Target, a recombinase-like domain-containing protein from Alphaproteobacteria: MTHPLAGIDYPRQCRDWEETPYTKALGDALESLFDRSVHDLDGIVAGLNEAGVTPPDGGRWTAETFQAEMARLGA

Starting nanobody: QVQLQESGGGLVQAGGSLRLSCAASGSDISHYILGWYRQAPGKQRELVAHSVNSRMTIYADSVKGRFTISRDNAKNTVYLQMNSLKPEDTAVYYCNAIDLDETGGNSGYWGQGTQVTVSS

This is the structural model for those sequences.
Amino acid sequence: MTHPLAGIDYPRQCRDWEETPYTKALGDALESLFDRSVHDLDGIVAGLNEAGVTPPDGGRWTAETFQAEMARLGA
Amino acid sequence: QVQLQESGGGLVQAGGSLRLSCAASGSDISHYILGWYRQAPGKQRELVAHSVNSRMTIYADSVKGRFTISRDNAKNTVYLQMNSLKPEDTAVYYCNAIDLDETGGNSGYWGQGTQVTVSS
């Protein structure tokens, strides 16, 4: 499906994978955190948990699970 | 500890393009979230873009479709390609890095900034 801005490939520019409800929620939450000047790993983890974005295995984010998930999604 | 040095800023006319570079030293950036922020006079620093990993990038709405962040892990460098520049893009641009292997509040690093000025 072609994004409405087909002349500019916004989905590919922002996220180079198939968008799912999970990856959209994660990306949106990360964007919000960075807009609020969150600039460290502990802040990212706290912010994701406060936003209610859960990791794929359920539960709460930790520095370890966030690092692992970023590596997985970037593979 | 990583140290970040921006370059590539300058004066450009509206509609023009610039490519900013941020060279990292002291650490391999492959496990970092890398980004660009900017601060115009009298305003708070704002997000421009982050490269979260090789497949996930975040852009501020004001720059989507005009700016592209990229990274070259082999050269330990992150770039910001800025096209269709507007006067409101005028700011000091800062490189940011977040070390995903570091906890305890010392995981974020900043460069010293490079000035971008867009004339009408």

Residues are numbered sequentially along each chain, not by an antibody scheme. The site spanned the target's helical residues Leu30, Phe34, Phe66 and Met70, bordered by Gln13 to Trp17, His39 to Asp42, and the C-terminus at Gly74 and Ala75. The binder's CDR2 reached toward Trp17 and the C-terminus, while CDR3 lay along His39 to Leu41 and Phe66 to Met70. All structures and binding outcomes here were computed, not measured.

## Trial 1: Met56Glu

The binder's Met56, in CDR2, rested against the target's Trp17, Gly27 and Leu30. Given Met56Glu, the model expected greatly diminished binding. No reliable pose emerged, probably because a carboxylate is costly to bury among nonpolar groups.

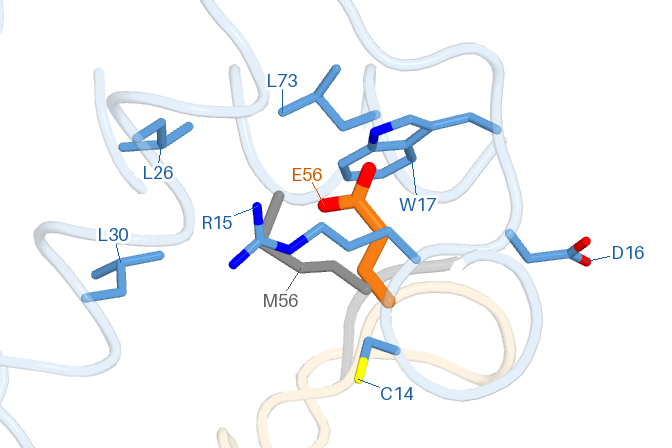
Met56Glu overlaid on the earlier pose near Trp17, Leu26 and Leu30, with the old side chain gray, the new orange and target residues blue. The close-ups each come from a single predicted structure, whose polar contacts are dashed; the description keeps to bonds found in a majority of the models.

## Trial 2: Val52Pro

Val52, in CDR2, touched the target's Met70. The mutation left predicted affinity about the same and was not kept. Proline met Leu30 instead, while binder residues 55 and 57 lost backbone hydrogen bonds to Asp16 and Cys14, and Tyr59 left Gln13. Gains and losses may have balanced.

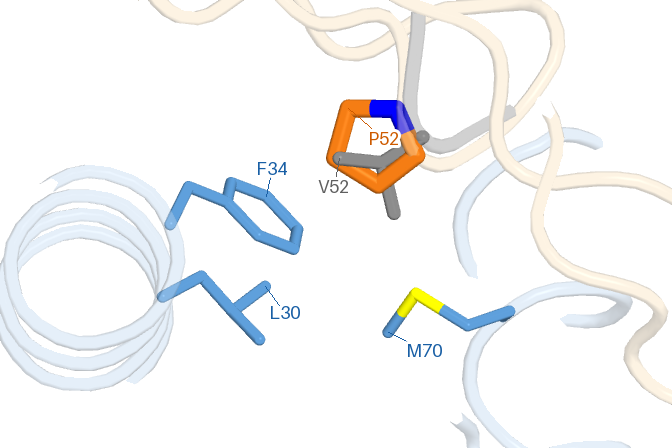
Val52Pro beside the target's Leu30, Phe34 and Met70.

## Trial 3: His50Ala

His50, in CDR2, lay against the target's Phe34. His50Ala made the predicted interaction stronger, giving a new best design so far. Alanine still touched Phe34, although framework hydrogen bonds to Gln13 disappeared. A small nonpolar group plausibly fitted the aromatic ring better than a bulky, polar imidazole.

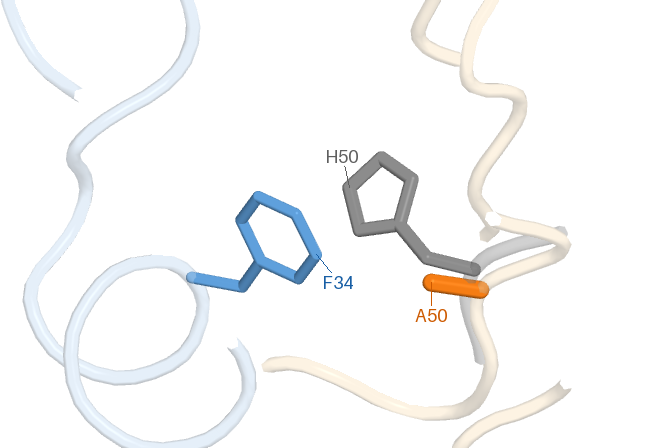
His50Ala beside the target's Phe34.

## Trial 4: Ile33Leu + Arg55Gly

Ile33, in CDR1, contacted the target's Phe34 and Phe66. Arg55, in CDR2, touched Gly74 and hydrogen-bonded to the backbones of Asp16 and Ala75. Predicted affinity worsened sharply, with no dependable pose. Altered branching against the aromatics, or a looser CDR2 stripped of a side chain, could have been responsible.

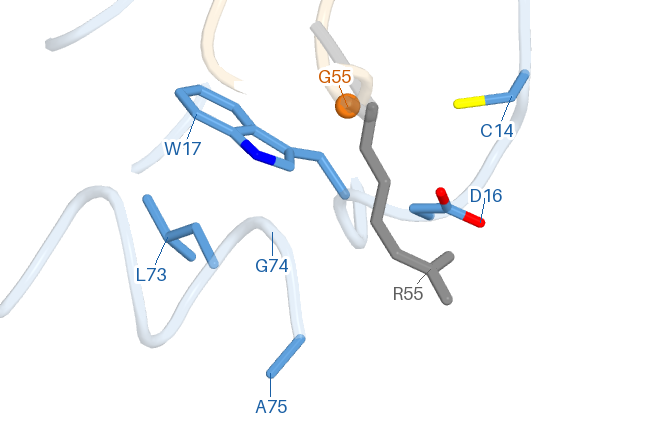
Arg55Gly near the target's Asp16, Trp17, Gly74 and Ala75.

## Trial 5: Ile98Tyr

Ile98, in CDR3, sat against the target's His39, Asp40 and Leu41. Introduced into the best design so far, Ile98Tyr loosened predicted binding. Tyrosine kept His39 and Asp40 and hydrogen-bonded to the Leu41 backbone, but the binder's Ser107 lost its own bond there. The larger ring may have crowded CDR3.

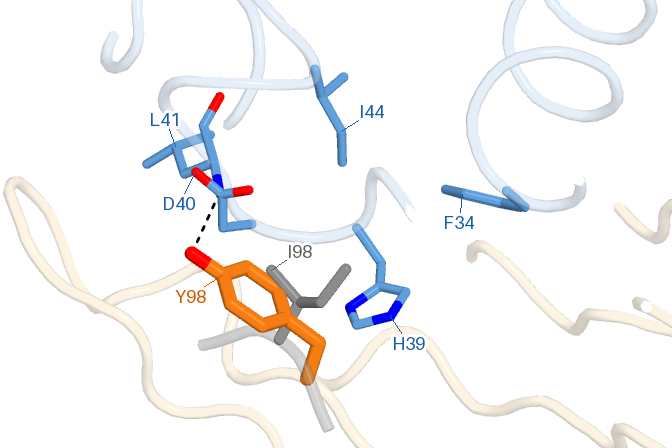
Ile98Tyr near the target's His39, Asp40 and Leu41.

## Trial 6: Ser54Asp + Arg55Leu

In CDR2, Ser54 hydrogen-bonded to the target's Gly74 backbone, and Arg55 engaged Asp16, Gly74 and Ala75. With both mutations, the model expected improved binding, and the pair was carried forward. Asp54 only grazed Gly74, Leu55 settled against Trp17 and Gly74, and framework Leu47 reached Glu31. Nonpolar contact with Trp17 may have outweighed the lost hydrogen bonds, though neither mutation was tested alone.

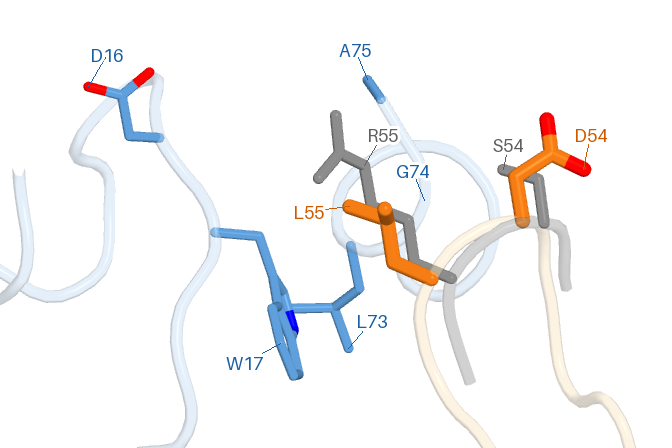
Ser54Asp + Arg55Leu near the target's Asp16, Trp17 and Gly74.

## Trial 7: Asp54His + Gly104Arg

Asp54 brushed the target's Gly74, and Gly104, in CDR3, made a backbone hydrogen bond to Asp42. The pair severely compromised predicted affinity. His54 remained peripheral, and Arg104 found no stable partner. Losing glycine's flexibility and its bond to Asp42 was a plausible cause, but histidine could have contributed.

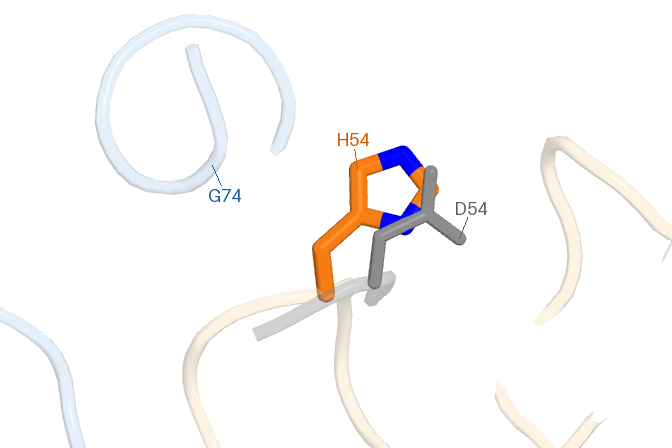
Asp54His beside the target's Gly74, with the old binder overlaid on the new pose.

## Trial 8: Asp101Gly + Gly108Leu

In CDR3, Asp101 hydrogen-bonded to the target's Gln67, and Gly108 skimmed His39 and Asp40. Relative to the best design so far, the predicted interaction was much weaker. The model could not place the binder with confidence. Either removing the Gln67 partner or adding bulk near His39 might have unseated the loop.

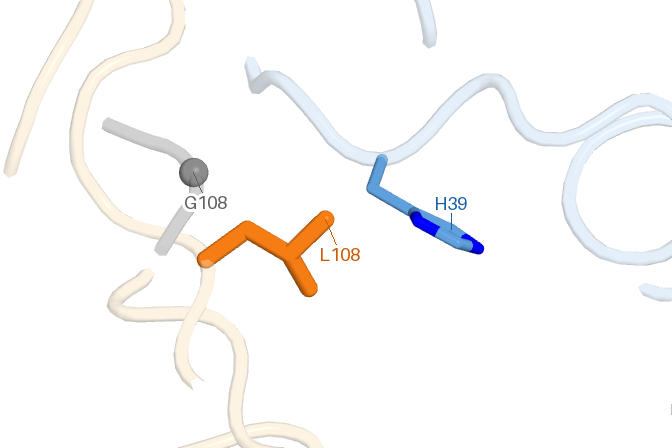
Gly108Leu beside the target's His39.

## Trial 9: Glu102Asp + Gly104Pro

Glu102, in CDR3, lightly touched the target's Leu41, while the Gly104 backbone bonded to Asp42. Computed affinity fell steeply. Asp102 had no lasting contact and Pro104 met Ala63. The binder's Gly108 gained a backbone bond to His39, but Ser107 lost its bond to Leu41. Proline, rigid and lacking a backbone NH, may have reshaped the loop, though its effect was not isolated.

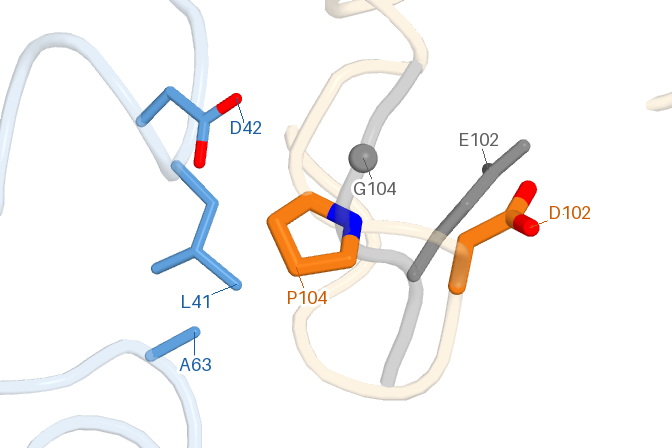
Glu102Asp + Gly104Pro near the target's Leu41, Asp42 and Ala63.

## Trial 10: Leu100Lys

Leu100, in CDR3, nestled against the target's Phe66, Gln67 and Met70. Leu100Lys greatly loosened predicted binding. No convincing pose remained, suggesting that this largely hydrophobic patch could not accommodate a charge.

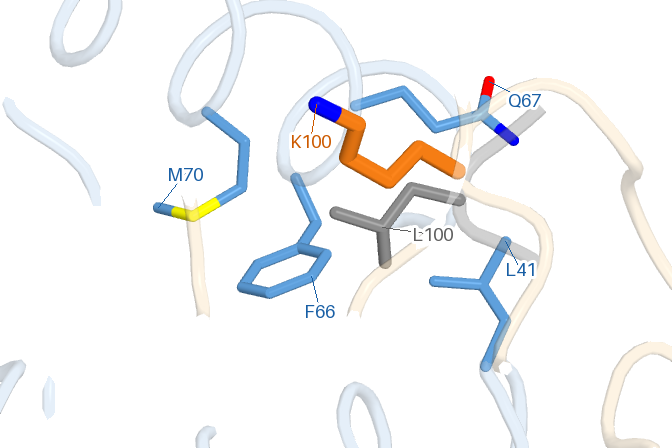
Leu100Lys near the target's Phe66, Gln67 and Met70.

## Trial 11: Asn53Asp

Asn53, in CDR2, hydrogen-bonded to the target's Met70 backbone and touched Gly74. Given Asn53Asp, the model expected far poorer binding and found no trustworthy pose. Aspartate matches asparagine in size but cannot donate a side-chain hydrogen bond. It probably set a negative charge against the carbonyls at the helix end.

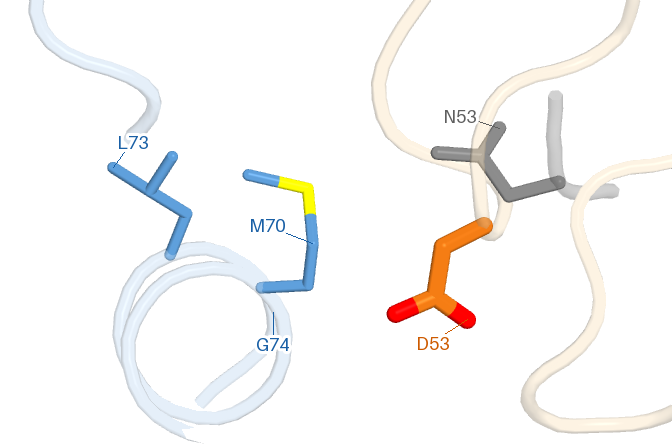
Asn53Asp near the target's Met70, Leu73 and Gly74.

## Trial 12: Val52Gln + Leu100Asp

Val52 contacted the target's Leu30 and Met70, and Leu100 covered Phe66, Gln67 and Met70. The mutations badly compromised predicted affinity, leaving the pose uncertain. Both put polar groups on nonpolar surface. Charge at position 100 may have sufficed, as with lysine, so the effect of Gln52 remained unknown.

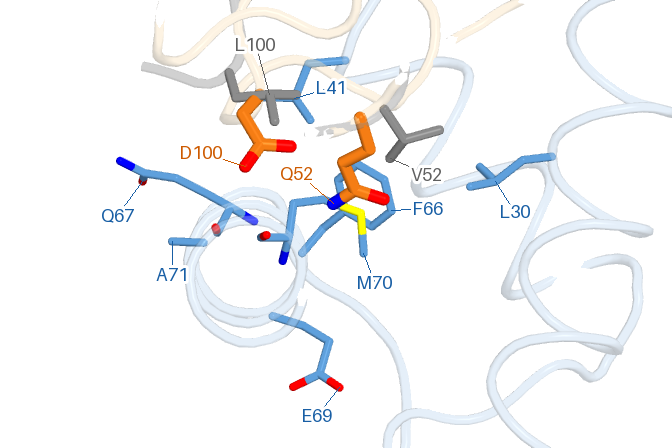
Val52Gln + Leu100Asp overlaid on the earlier pose near the target's Leu30, Phe66 and Met70.

## Trial 13: Asn53Asp + Leu55Asn

Asn53 bonded to the target's Met70 backbone, and Leu55 leaned on Trp17 and Gly74. Together the mutations made the predicted interaction much weaker, without a credible pose. Asn53Asp had done this alone, so little could be inferred about Asn55.

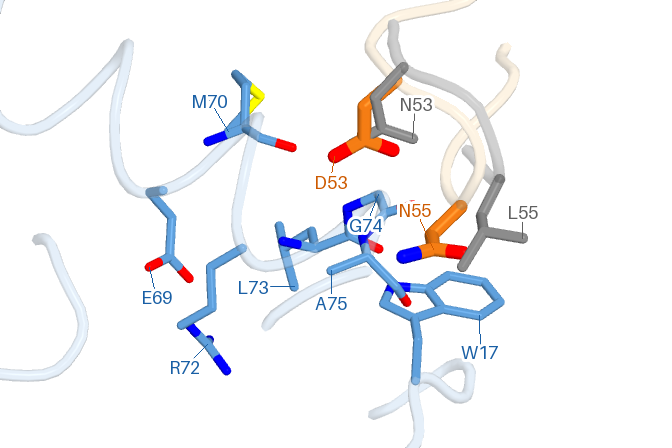
Asn53Asp + Leu55Asn overlaid on the earlier pose near the target's Trp17, Met70 and Gly74.

## Trial 14: Gly105Leu

Gly105, in CDR3, made only glancing contact with the target's Asp42. Predicted affinity worsened greatly. Leu105 just grazed Asp40, so the contacts did not explain the drop. The loop may have needed a backbone shape that favors glycine.

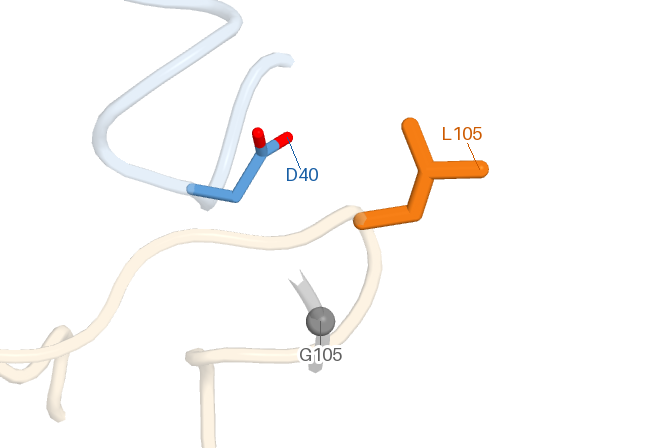
Gly105Leu near the target's Asp40, with the old binder overlaid on the new pose.

## Trial 15: Leu55Glu

Leu55 lay against the target's Trp17 and Gly74. Leu55Glu loosened predicted binding by a wide margin. Glutamate kept Gly74 but lost Trp17. Its charge was probably also unwelcome near the target's Asp16 and the binder's own Asp54.

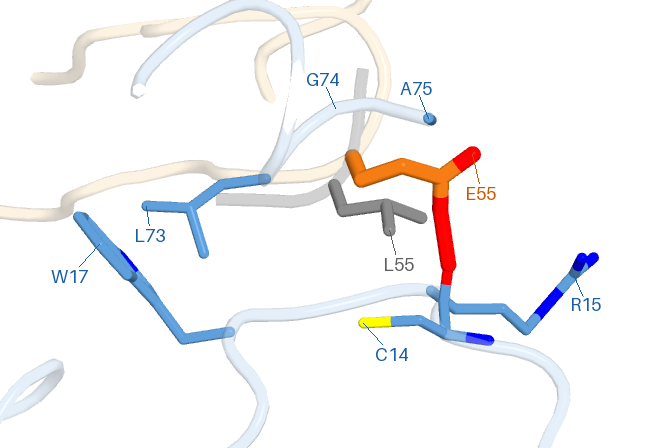
Leu55Glu near the target's Trp17, Gly74 and Ala75.

## Trial 16: Val52Pro + Thr103Ser

Val52 touched the target's Leu30 and Met70, while Thr103, in CDR3, skimmed Leu41, Asp42 and Ala63. The model expected improved binding, and this became the best design so far. Both new residues touched the target only lightly. Elsewhere, the binder's Ser51 and the Arg71 backbone gained hydrogen bonds to Gln13, Asn53 drew against Met70, and Ile58 left Phe34. Proline may have repositioned CDR2, but it had been neutral in an earlier background, so neither mutation could be credited alone.

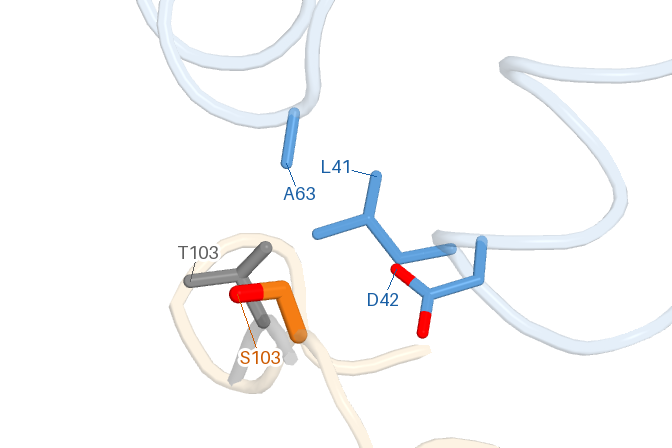
Thr103Ser near the target's Leu41, Asp42 and Ala63.

## Trial 17: Leu55Arg + Ile98Tyr

Leu55 contacted the target's Trp17 and Gly74, and Ile98 met His39, Asp40 and Ile44. The pair compromised predicted affinity and was dropped. Arg55 kept Trp17 and bonded to the Asp16 and Ala75 backbones. Tyr98 lost Ile44, the binder's Ile33 and Tyr37 left Phe66 and Phe34 respectively, and Ser107 again lost its Leu41 bond. The echo of trial 5 pointed toward tyrosine, without excluding arginine.

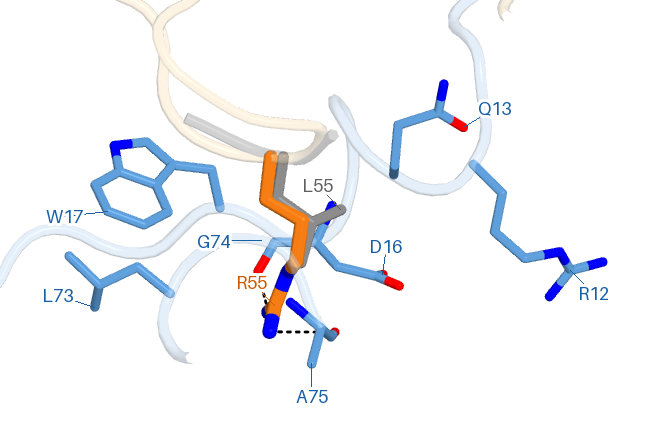
Leu55Arg near the target's Asp16, Trp17 and Ala75.

## The final design

The best design overall came from trial 16 and carried His50Ala + Val52Pro + Ser54Asp + Arg55Leu + Thr103Ser. It was predicted to bind far better than the start, with a confidently modelled interface.

Final sequence: QVQLQESGGGLVQAGGSLRLSCAASGSDISHYILGWYRQAPGKQRELVAASPNDLMTIYADSVKGRFTISRDNAKNTVYLQMNSLKPEDTAVYYCNAIDLDESGGNSGYWGQGTQVTVSS

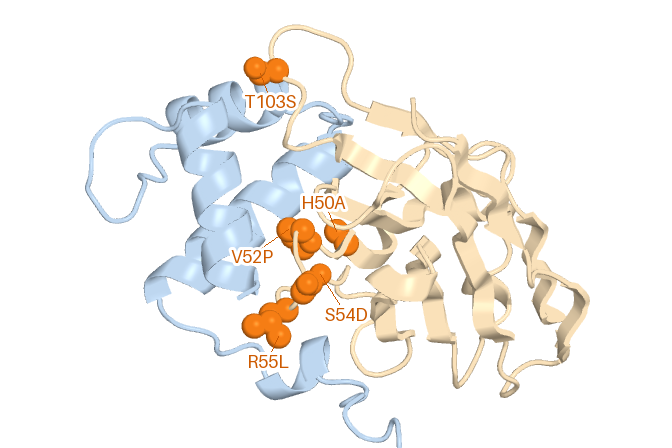
The final complex, with the target pale blue, the binder pale orange and the mutated side chains as orange spheres.

## What the target wants

The predictions favored nonpolar binder side chains across the target's hydrophobic face: small Ala50 on Phe34, Leu100 on Phe66 and Met70, and Leu55 and Met56 on Trp17. Ile33, Tyr37 and Leu47 also surrounded Phe34, and Ile58 covered Leu30. Beside His39 and Ile44, isoleucine at position 98 was preferred to tyrosine.

At the edges, the model favored a neutral hydrogen-bond donor at position 53 for the Met70 backbone. The best design also held Gln13 through Ser51 and Arg71, and Leu41 and Asp42 through Ser107 and Gly104. The binder's Asp61 remained near the like-charged target Glu31, an untested possible liability.

The predictions argued against acidic residues at binder positions 53, 55 and 56, either charge at 100, and bulk at 105. Replacing Gly104 or Gly108 also fared poorly, though only in paired mutations, making it prudent to keep these CDR3 glycines.